# Design review: a minibinder for an octopus leucine-rich repeat protein

The target is leucine-rich repeat and transmembrane domain-containing protein 2-like from Octopus vulgaris, possibly a single domain of it.

Target sequence: MFRRTMKLMLAFMLTLYLRLFSEGHAVPDFCTKCRCNEFQTQISCASLRLITVPPAIPVNVEYLNLKNNKITNIGEQVFQNLTNLKKLELRNNEIQEIDEQAFHDLTNLKEL

Starting minibinder: DDPSIPKVRVFRLADGRYIVAVWYRYQLFPPLTDLPPDETRVVVTEDDDWIDAQLLDKNGKVLGRDVQKRRQ

A model of the two together, with the target as the first chain:
């Protein structure tokens, strides 16, 4: 009984997650993987064993911490439109390639 | 390319600023003291047409270089 209830809750949470994502009123998917403050201006994805940057970074982000992961590539659109971003931490990853345009929109960036 | 060789790249921002990135063995912005050879430094020069970032040893030997055209 208990194990079946746990599986149903996990399936329900996944189904709810997919529905919220598809309906446009969803809790940001990014903040289910990373720690976001109330206004989504301070976000930590540190030490999550990420191999890629999760999509759909909240556009109001001012501080984004991606350190201590296993990220290998930074694509063209990963940081697109993050014009409020002031500090980006990428230390202790496995960066092999960064797209030439990856930082193009980061016009408030003060610290990288 | 060979990750055992330090690299330098220039990334342009939409407002005309740029970021000079250095990495070594896949680590972005390692302490310069970790780069071979000792006393490695970064020199950036620019004019109206070009941004030129060079990674130099203590004797001025170019260890790495990236040159980007300015878009105006």
């Amino acid at each position: 009984m208990f194990r079946r209830t746990m599986k149903l809750m996990l399936a329900f949470m996944l189904t709810l997650y997919l529905r919220l994502f598809s309906e446009g009123h969803a809790v940001p998917d990014f903040c289910t993987k990373c720690r976001c403050n109330e206004f989504q201006t301070q976000i930590s994805c540190a030490s999550l064993r990420l191999i890629t940057v999760p999509p759909a970074i909240p556009v109001n982000v001012e501080y984004l911490n991606l350190k201590n992961n296993k990220i290998t590539n930074i694509g063209e659109q990963v940081f697109q439109n993050l014009t409020n971003l002031k500090k980006l931490e990428l230390r202790n990853n496995e960066i092999q390639e960064i797209d030439e345009q990856a930082f193009h929109d980061l016009t408030n960036l003060k610290e990288l | 390319d060979d990750p055992s060789i330090p690299k330098v790249r220039v990334f342009r921002l939409a407002d005309g600023r740029y970021i000079v990135a250095v990495w070594y063995r896949y680590q972005l912005f390692p302490p310069l003291t970790d780069l071979p050879p000792d006393e490695t430094r970064v020199v950036v020069t620019e004019d109206d047409d070009w941004i030129d970032a060079q990674l130099l040893d203590k004797n001025g030997k170019v260890l790495g270089r990236d040159v980007q055209k300015r878009r105006q």

All structures and binding effects described here are model predictions, and experiments might show something different.

## 1. D to P at position 15

Mutating D to P at binder position 15 is predicted to be deleterious relative to the starting design, which remains the template. D15 sits in a loop against target T107, a contact proline does not keep. Neighbouring A14 also loses its packing and backbone hydrogen bond with target H104, perhaps because proline reshapes the loop. New contacts with target Q96 and E100 do not compensate.

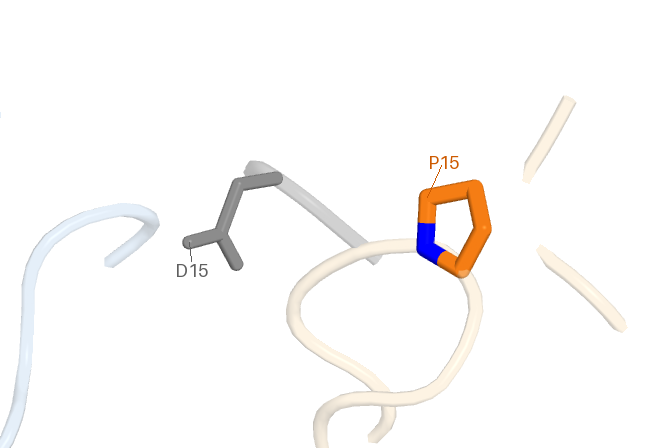
D to P at position 15, with the old binder overlaid on the new pose; close-ups show the old side chain in gray, the new in orange and target residues in blue, though none is near enough here. These views use one predicted model apiece and draw its polar contacts as dashes; the text goes by what most predictions agree on, which may be fewer bonds.

## 2. R to V at position 17

With R to V at position 17, in the second strand, the variant is predicted to bind far worse. R17 hydrogen-bonds to the backbone of target T107 and L109, which valine's short hydrocarbon side chain cannot do. That loss is a plausible cause, but the variant's placement is too uncertain to interpret its contacts.

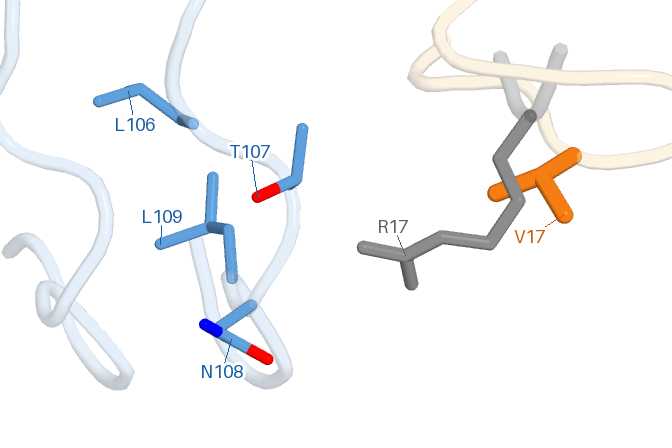
R to V at position 17, with target L106, T107, N108 and L109.

## 3. Q to Y at position 27

Changing Q to Y at position 27, in the third strand, is predicted to be damaging. The template's glutamine hydrogen-bonds to the backbone of target N92 and N93. A bulky ring may fit this loop less well than a flexible amide, although the variant has no reliable pose to confirm it.

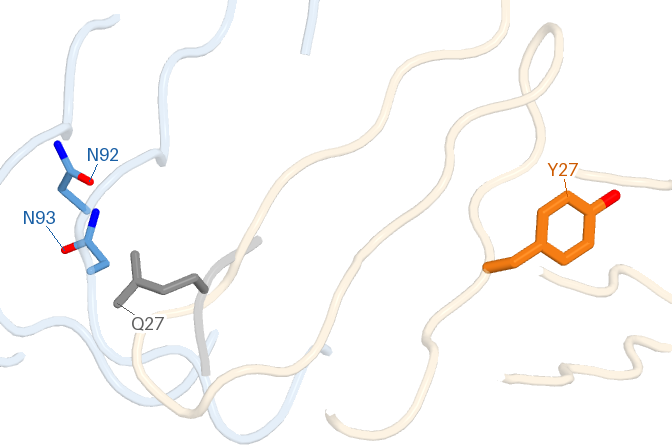
Q to Y at position 27, overlaid on the template's pose, with target N92 and N93.

## 4. R to F at position 12

The mutation R to F at position 12 is predicted to be neutral and is not kept. This first-strand arginine only grazes target E100, Q101, F103 and H104, and phenylalanine brushes H104 alone. A salt bridge appears between binder R71 and target E100 without evident benefit.

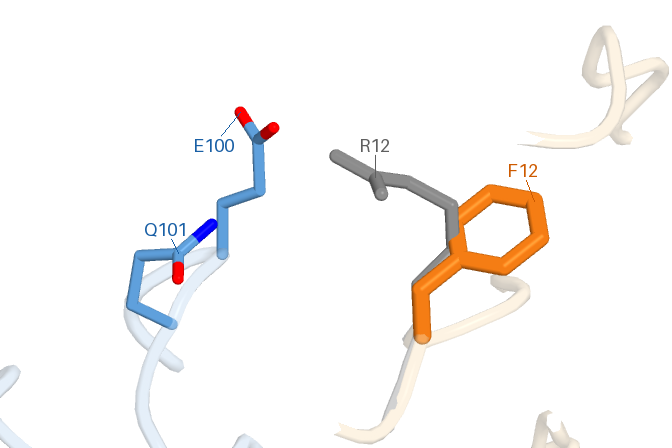
R to F at position 12, with target E100 and Q101.

## 5. R to L at position 17

A variant carrying R to L at position 17 is predicted to bind worse. Leucine gives up the hydrogen bonds to the backbone of target T107 and L109 and finds no lasting contact in exchange. This stretch of backbone appears to need a hydrogen-bond donor.

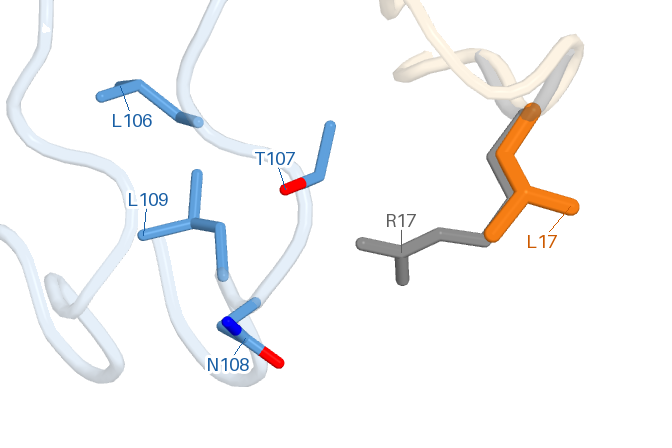
R to L at position 17, with target L106 through L109.

## 6. P to L at position 30

Mutating P to L at position 30, in the third strand, is predicted to be strongly beneficial, and this variant becomes the template. Proline makes no consistent contact, whereas leucine nestles against target L90, F103 and L112. Covering these hydrophobic side chains probably drives the gain, and removing proline may also regularize the strand.

The binder shifts as well. Its L28 now meets target I95, Q68 meets target R91, and R71 hydrogen-bonds to the backbone of target N93, while binder Y26 lets go of target E94 and I95.

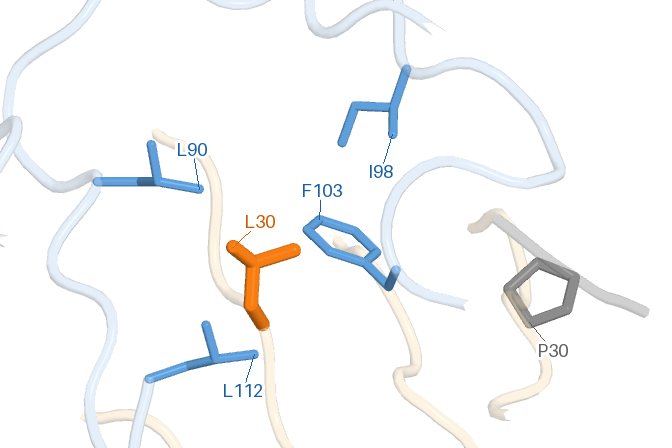
P to L at position 30, with the old binder overlaid on the new pose, beside target L90, I98, F103 and L112.

## 7. L to W at position 28

On the new template, L to W at position 28 is predicted to be severely damaging. In the third strand, L28 rests against target I95. Tryptophan keeps that contact, reaches target I98 and hydrogen-bonds to the backbone of target Q96. However, binder W23 loses its hold on target I95 and I98, and binder L30 loses target L90. The large indole seems to make its contacts at its neighbours' expense.

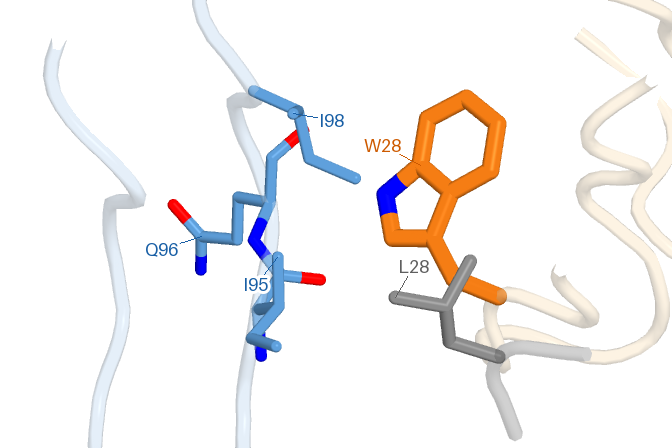
L to W at position 28, with target I95, Q96 and I98.

## 8. R to F at position 17

The change from R to F at position 17 is predicted to be strongly deleterious. The hydrogen bonds to target T107 and L109 disappear, and the ring settles on nothing, although binder W23 gains contact with target Q96. Like valine and leucine, phenylalanine has no side-chain donor, which likely explains their shared penalty.

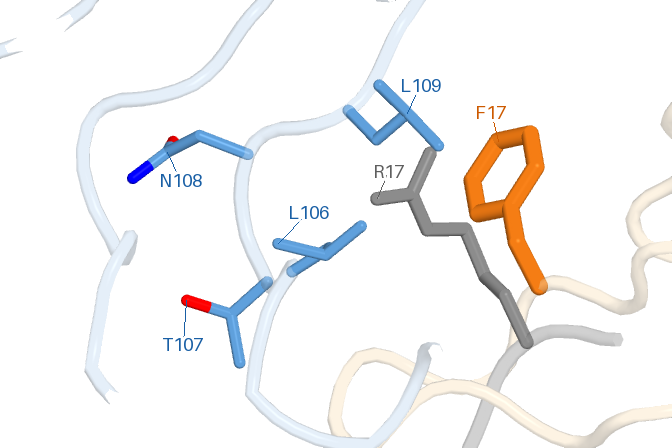
R to F at position 17, with target L106 through L109.

## 9. P to F at position 31

With P to F at position 31, the variant is predicted to bind better and becomes the template. Proline has no persistent contact, and phenylalanine only skims target L112. The clearer changes lie elsewhere: binder L32 now lies against target L109 and K110, and binder W23 against target Q96. The benefit may therefore be indirect, with the loss of proline letting the third strand fit the target more closely.

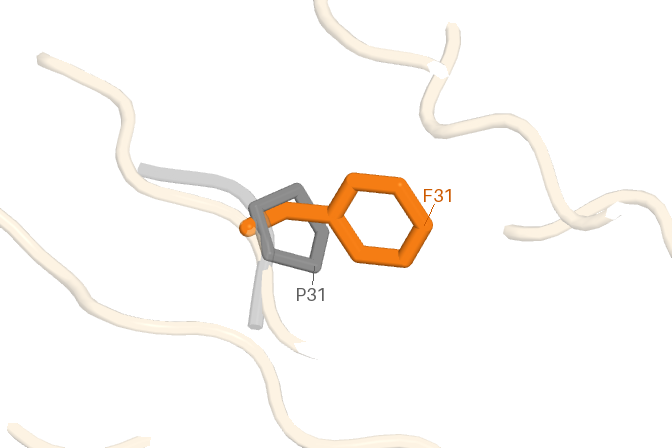
P to F at position 31, with no target residue near enough to draw.

## 10. D to G at position 66

Mutating D to G at position 66, in the sixth strand, is predicted to be tolerated, leaving the template unchanged. D66 forms a salt bridge with target R91, and glycine offers no replacement. The pair seems to contribute little, as is common when water competes for charged groups.

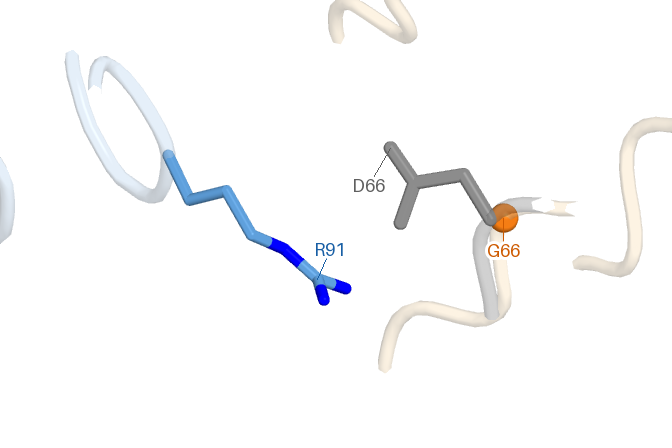
D to G at position 66, with target R91.

## 11. R to M at position 12

The variant with R to M at position 12 is predicted to bind about as well as the template and is not adopted. Both side chains make only glancing contact with target H104. Together with the phenylalanine variant, this suggests that the positive charge is dispensable.

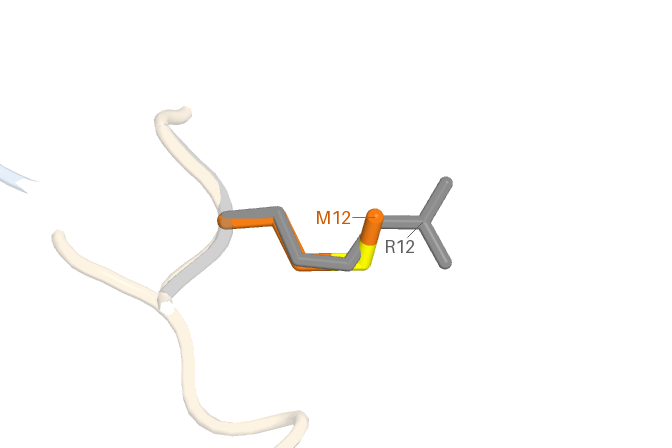
R to M at position 12, with no target residue close enough to show.

## 12. D to A at position 66

Changing D to A at position 66 is predicted to be neutral, so D66 stays. Alanine drops the salt bridge with target R91 and makes no stable contact of its own. Its agreement with the more flexible glycine supports a minor role for that bridge.

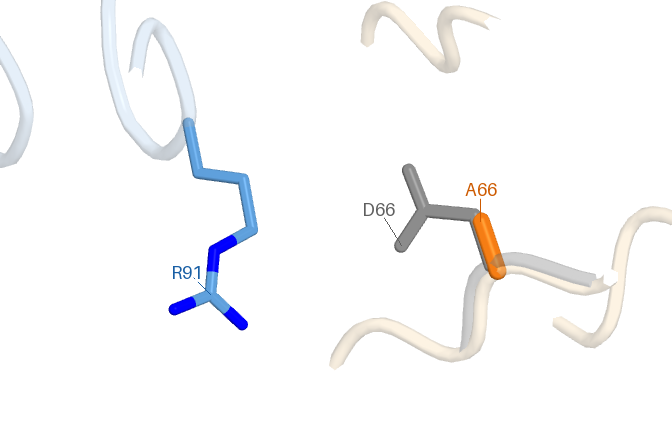
D to A at position 66, with target R91.

## 13. F to Y at position 11

In the first strand, F to Y at position 11 is predicted to be tolerated without gain and is not carried forward. Tyrosine preserves the ring's contacts with target I98, E100 and F103 and adds D99. It also hydrogen-bonds to the backbone of target I98, but binder R9 loses its own bond there, so the exchange may cancel out.

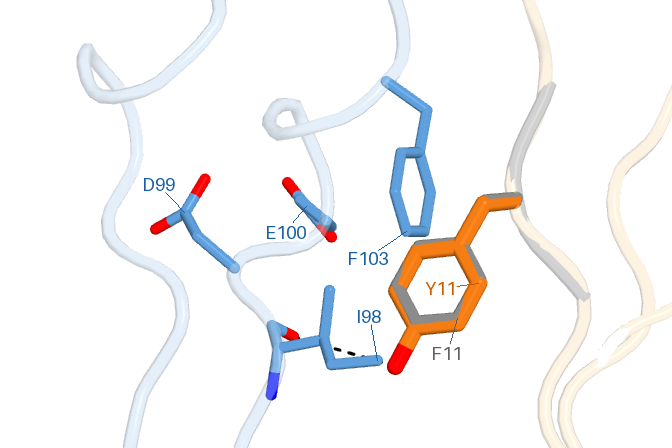
F to Y at position 11, with target I98, D99, E100 and F103.

## 14. Q to E at position 68

The mutation Q to E at position 68, in the sixth strand, is predicted to be neutral, and the template stands. Glutamine touches target R91 only lightly in this template, while glutamate lies against it and forms a salt bridge. Adding a charge pair here appears to matter as little as removing one.

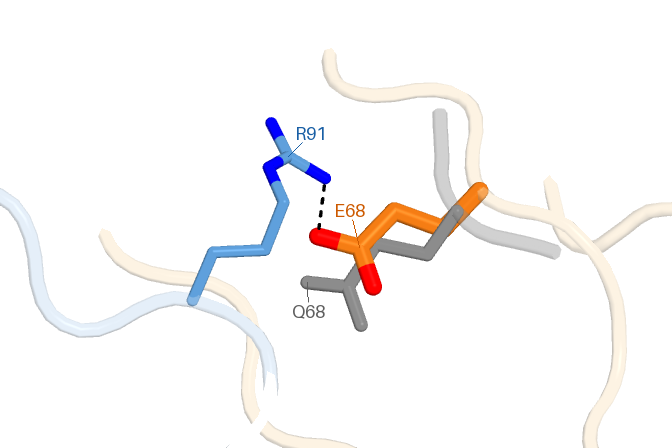
Q to E at position 68, with target R91.

## 15. V to I at position 67

With V to I at position 67, in the same strand, predicted binding is about the same, and valine is retained. A marginal contact with target R91 becomes a hydrogen bond through the binder's backbone. Isoleucine's extra methyl group cannot form that bond, so a small local adjustment is likely.

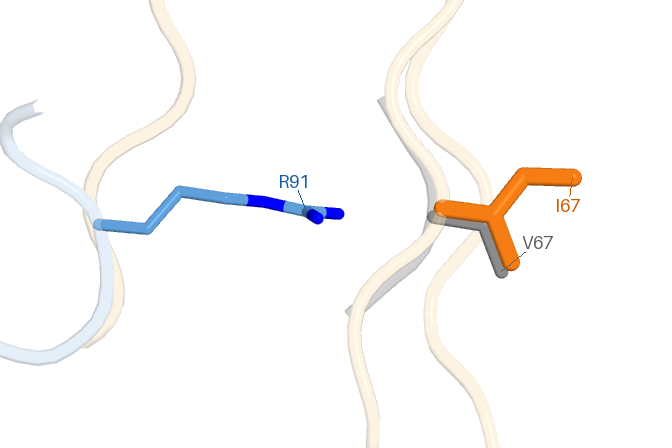
V to I at position 67, with target R91.

## 16. D to E at position 15

Mutating D to E at position 15 is predicted to be deleterious, and aspartate stays. Glutamate keeps the charge but loses contact with target T107. Binder A14 picks up T107 while giving up its packing and backbone hydrogen bond with target H104, and binder L13 loses target L106. Since proline also breaks the H104 contacts, the short aspartate may help hold this loop in shape.

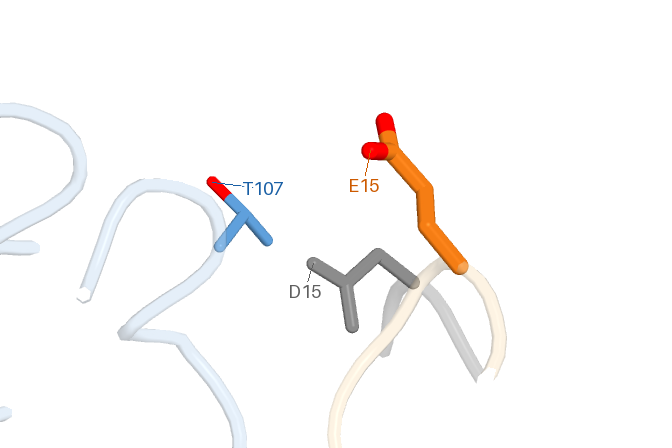
D to E at position 15, with target T107.

## The final design and what the target wants

The best design carries P to L at position 30 and P to F at position 31. It is predicted to bind far better than the starting design, with a confidently modelled interface.

Final sequence: DDPSIPKVRVFRLADGRYIVAVWYRYQLFLFLTDLPPDETRVVVTEDDDWIDAQLLDKNGKVLGRDVQKRRQ

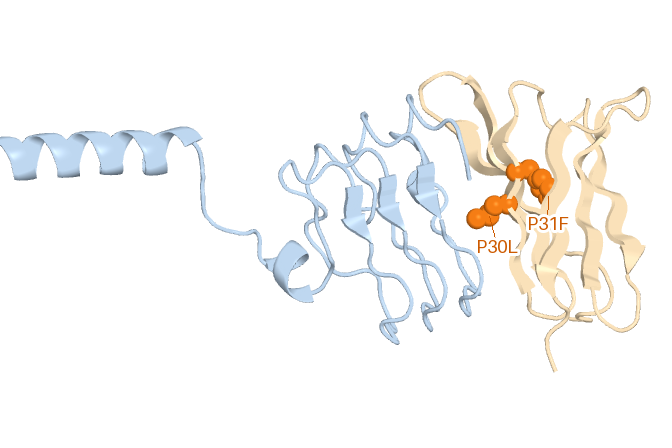
The final complex, with the target in pale blue, the binder in pale orange and the mutated side chains L30 and F31 as orange spheres.

The predictions favor hydrophobic cover over target L90, I95, I98, F103, L106, L109 and L112, supplied by binder F11, L13, I19, W23, L28, L30 and L32. In the binder's third strand, they prefer leucine at 30 and phenylalanine at 31 to proline, and leucine at 28 to the bulkier tryptophan. Position 11 accepts either phenylalanine or tyrosine.

Around that surface, they favor hydrogen bonds to the target's loop backbone, made by binder R9, A14, R17, W23 and R71. This argues for keeping arginine at 17 and avoiding hydrophobic replacements, and for aspartate at 15 over proline or glutamate. Glutamine is preferred to tyrosine at 27, though that comparison comes only from the starting design. Binder positions 12 and 66 to 68 tolerate the mutations tried, and extra polar contacts with target R91 bring no clear predicted gain.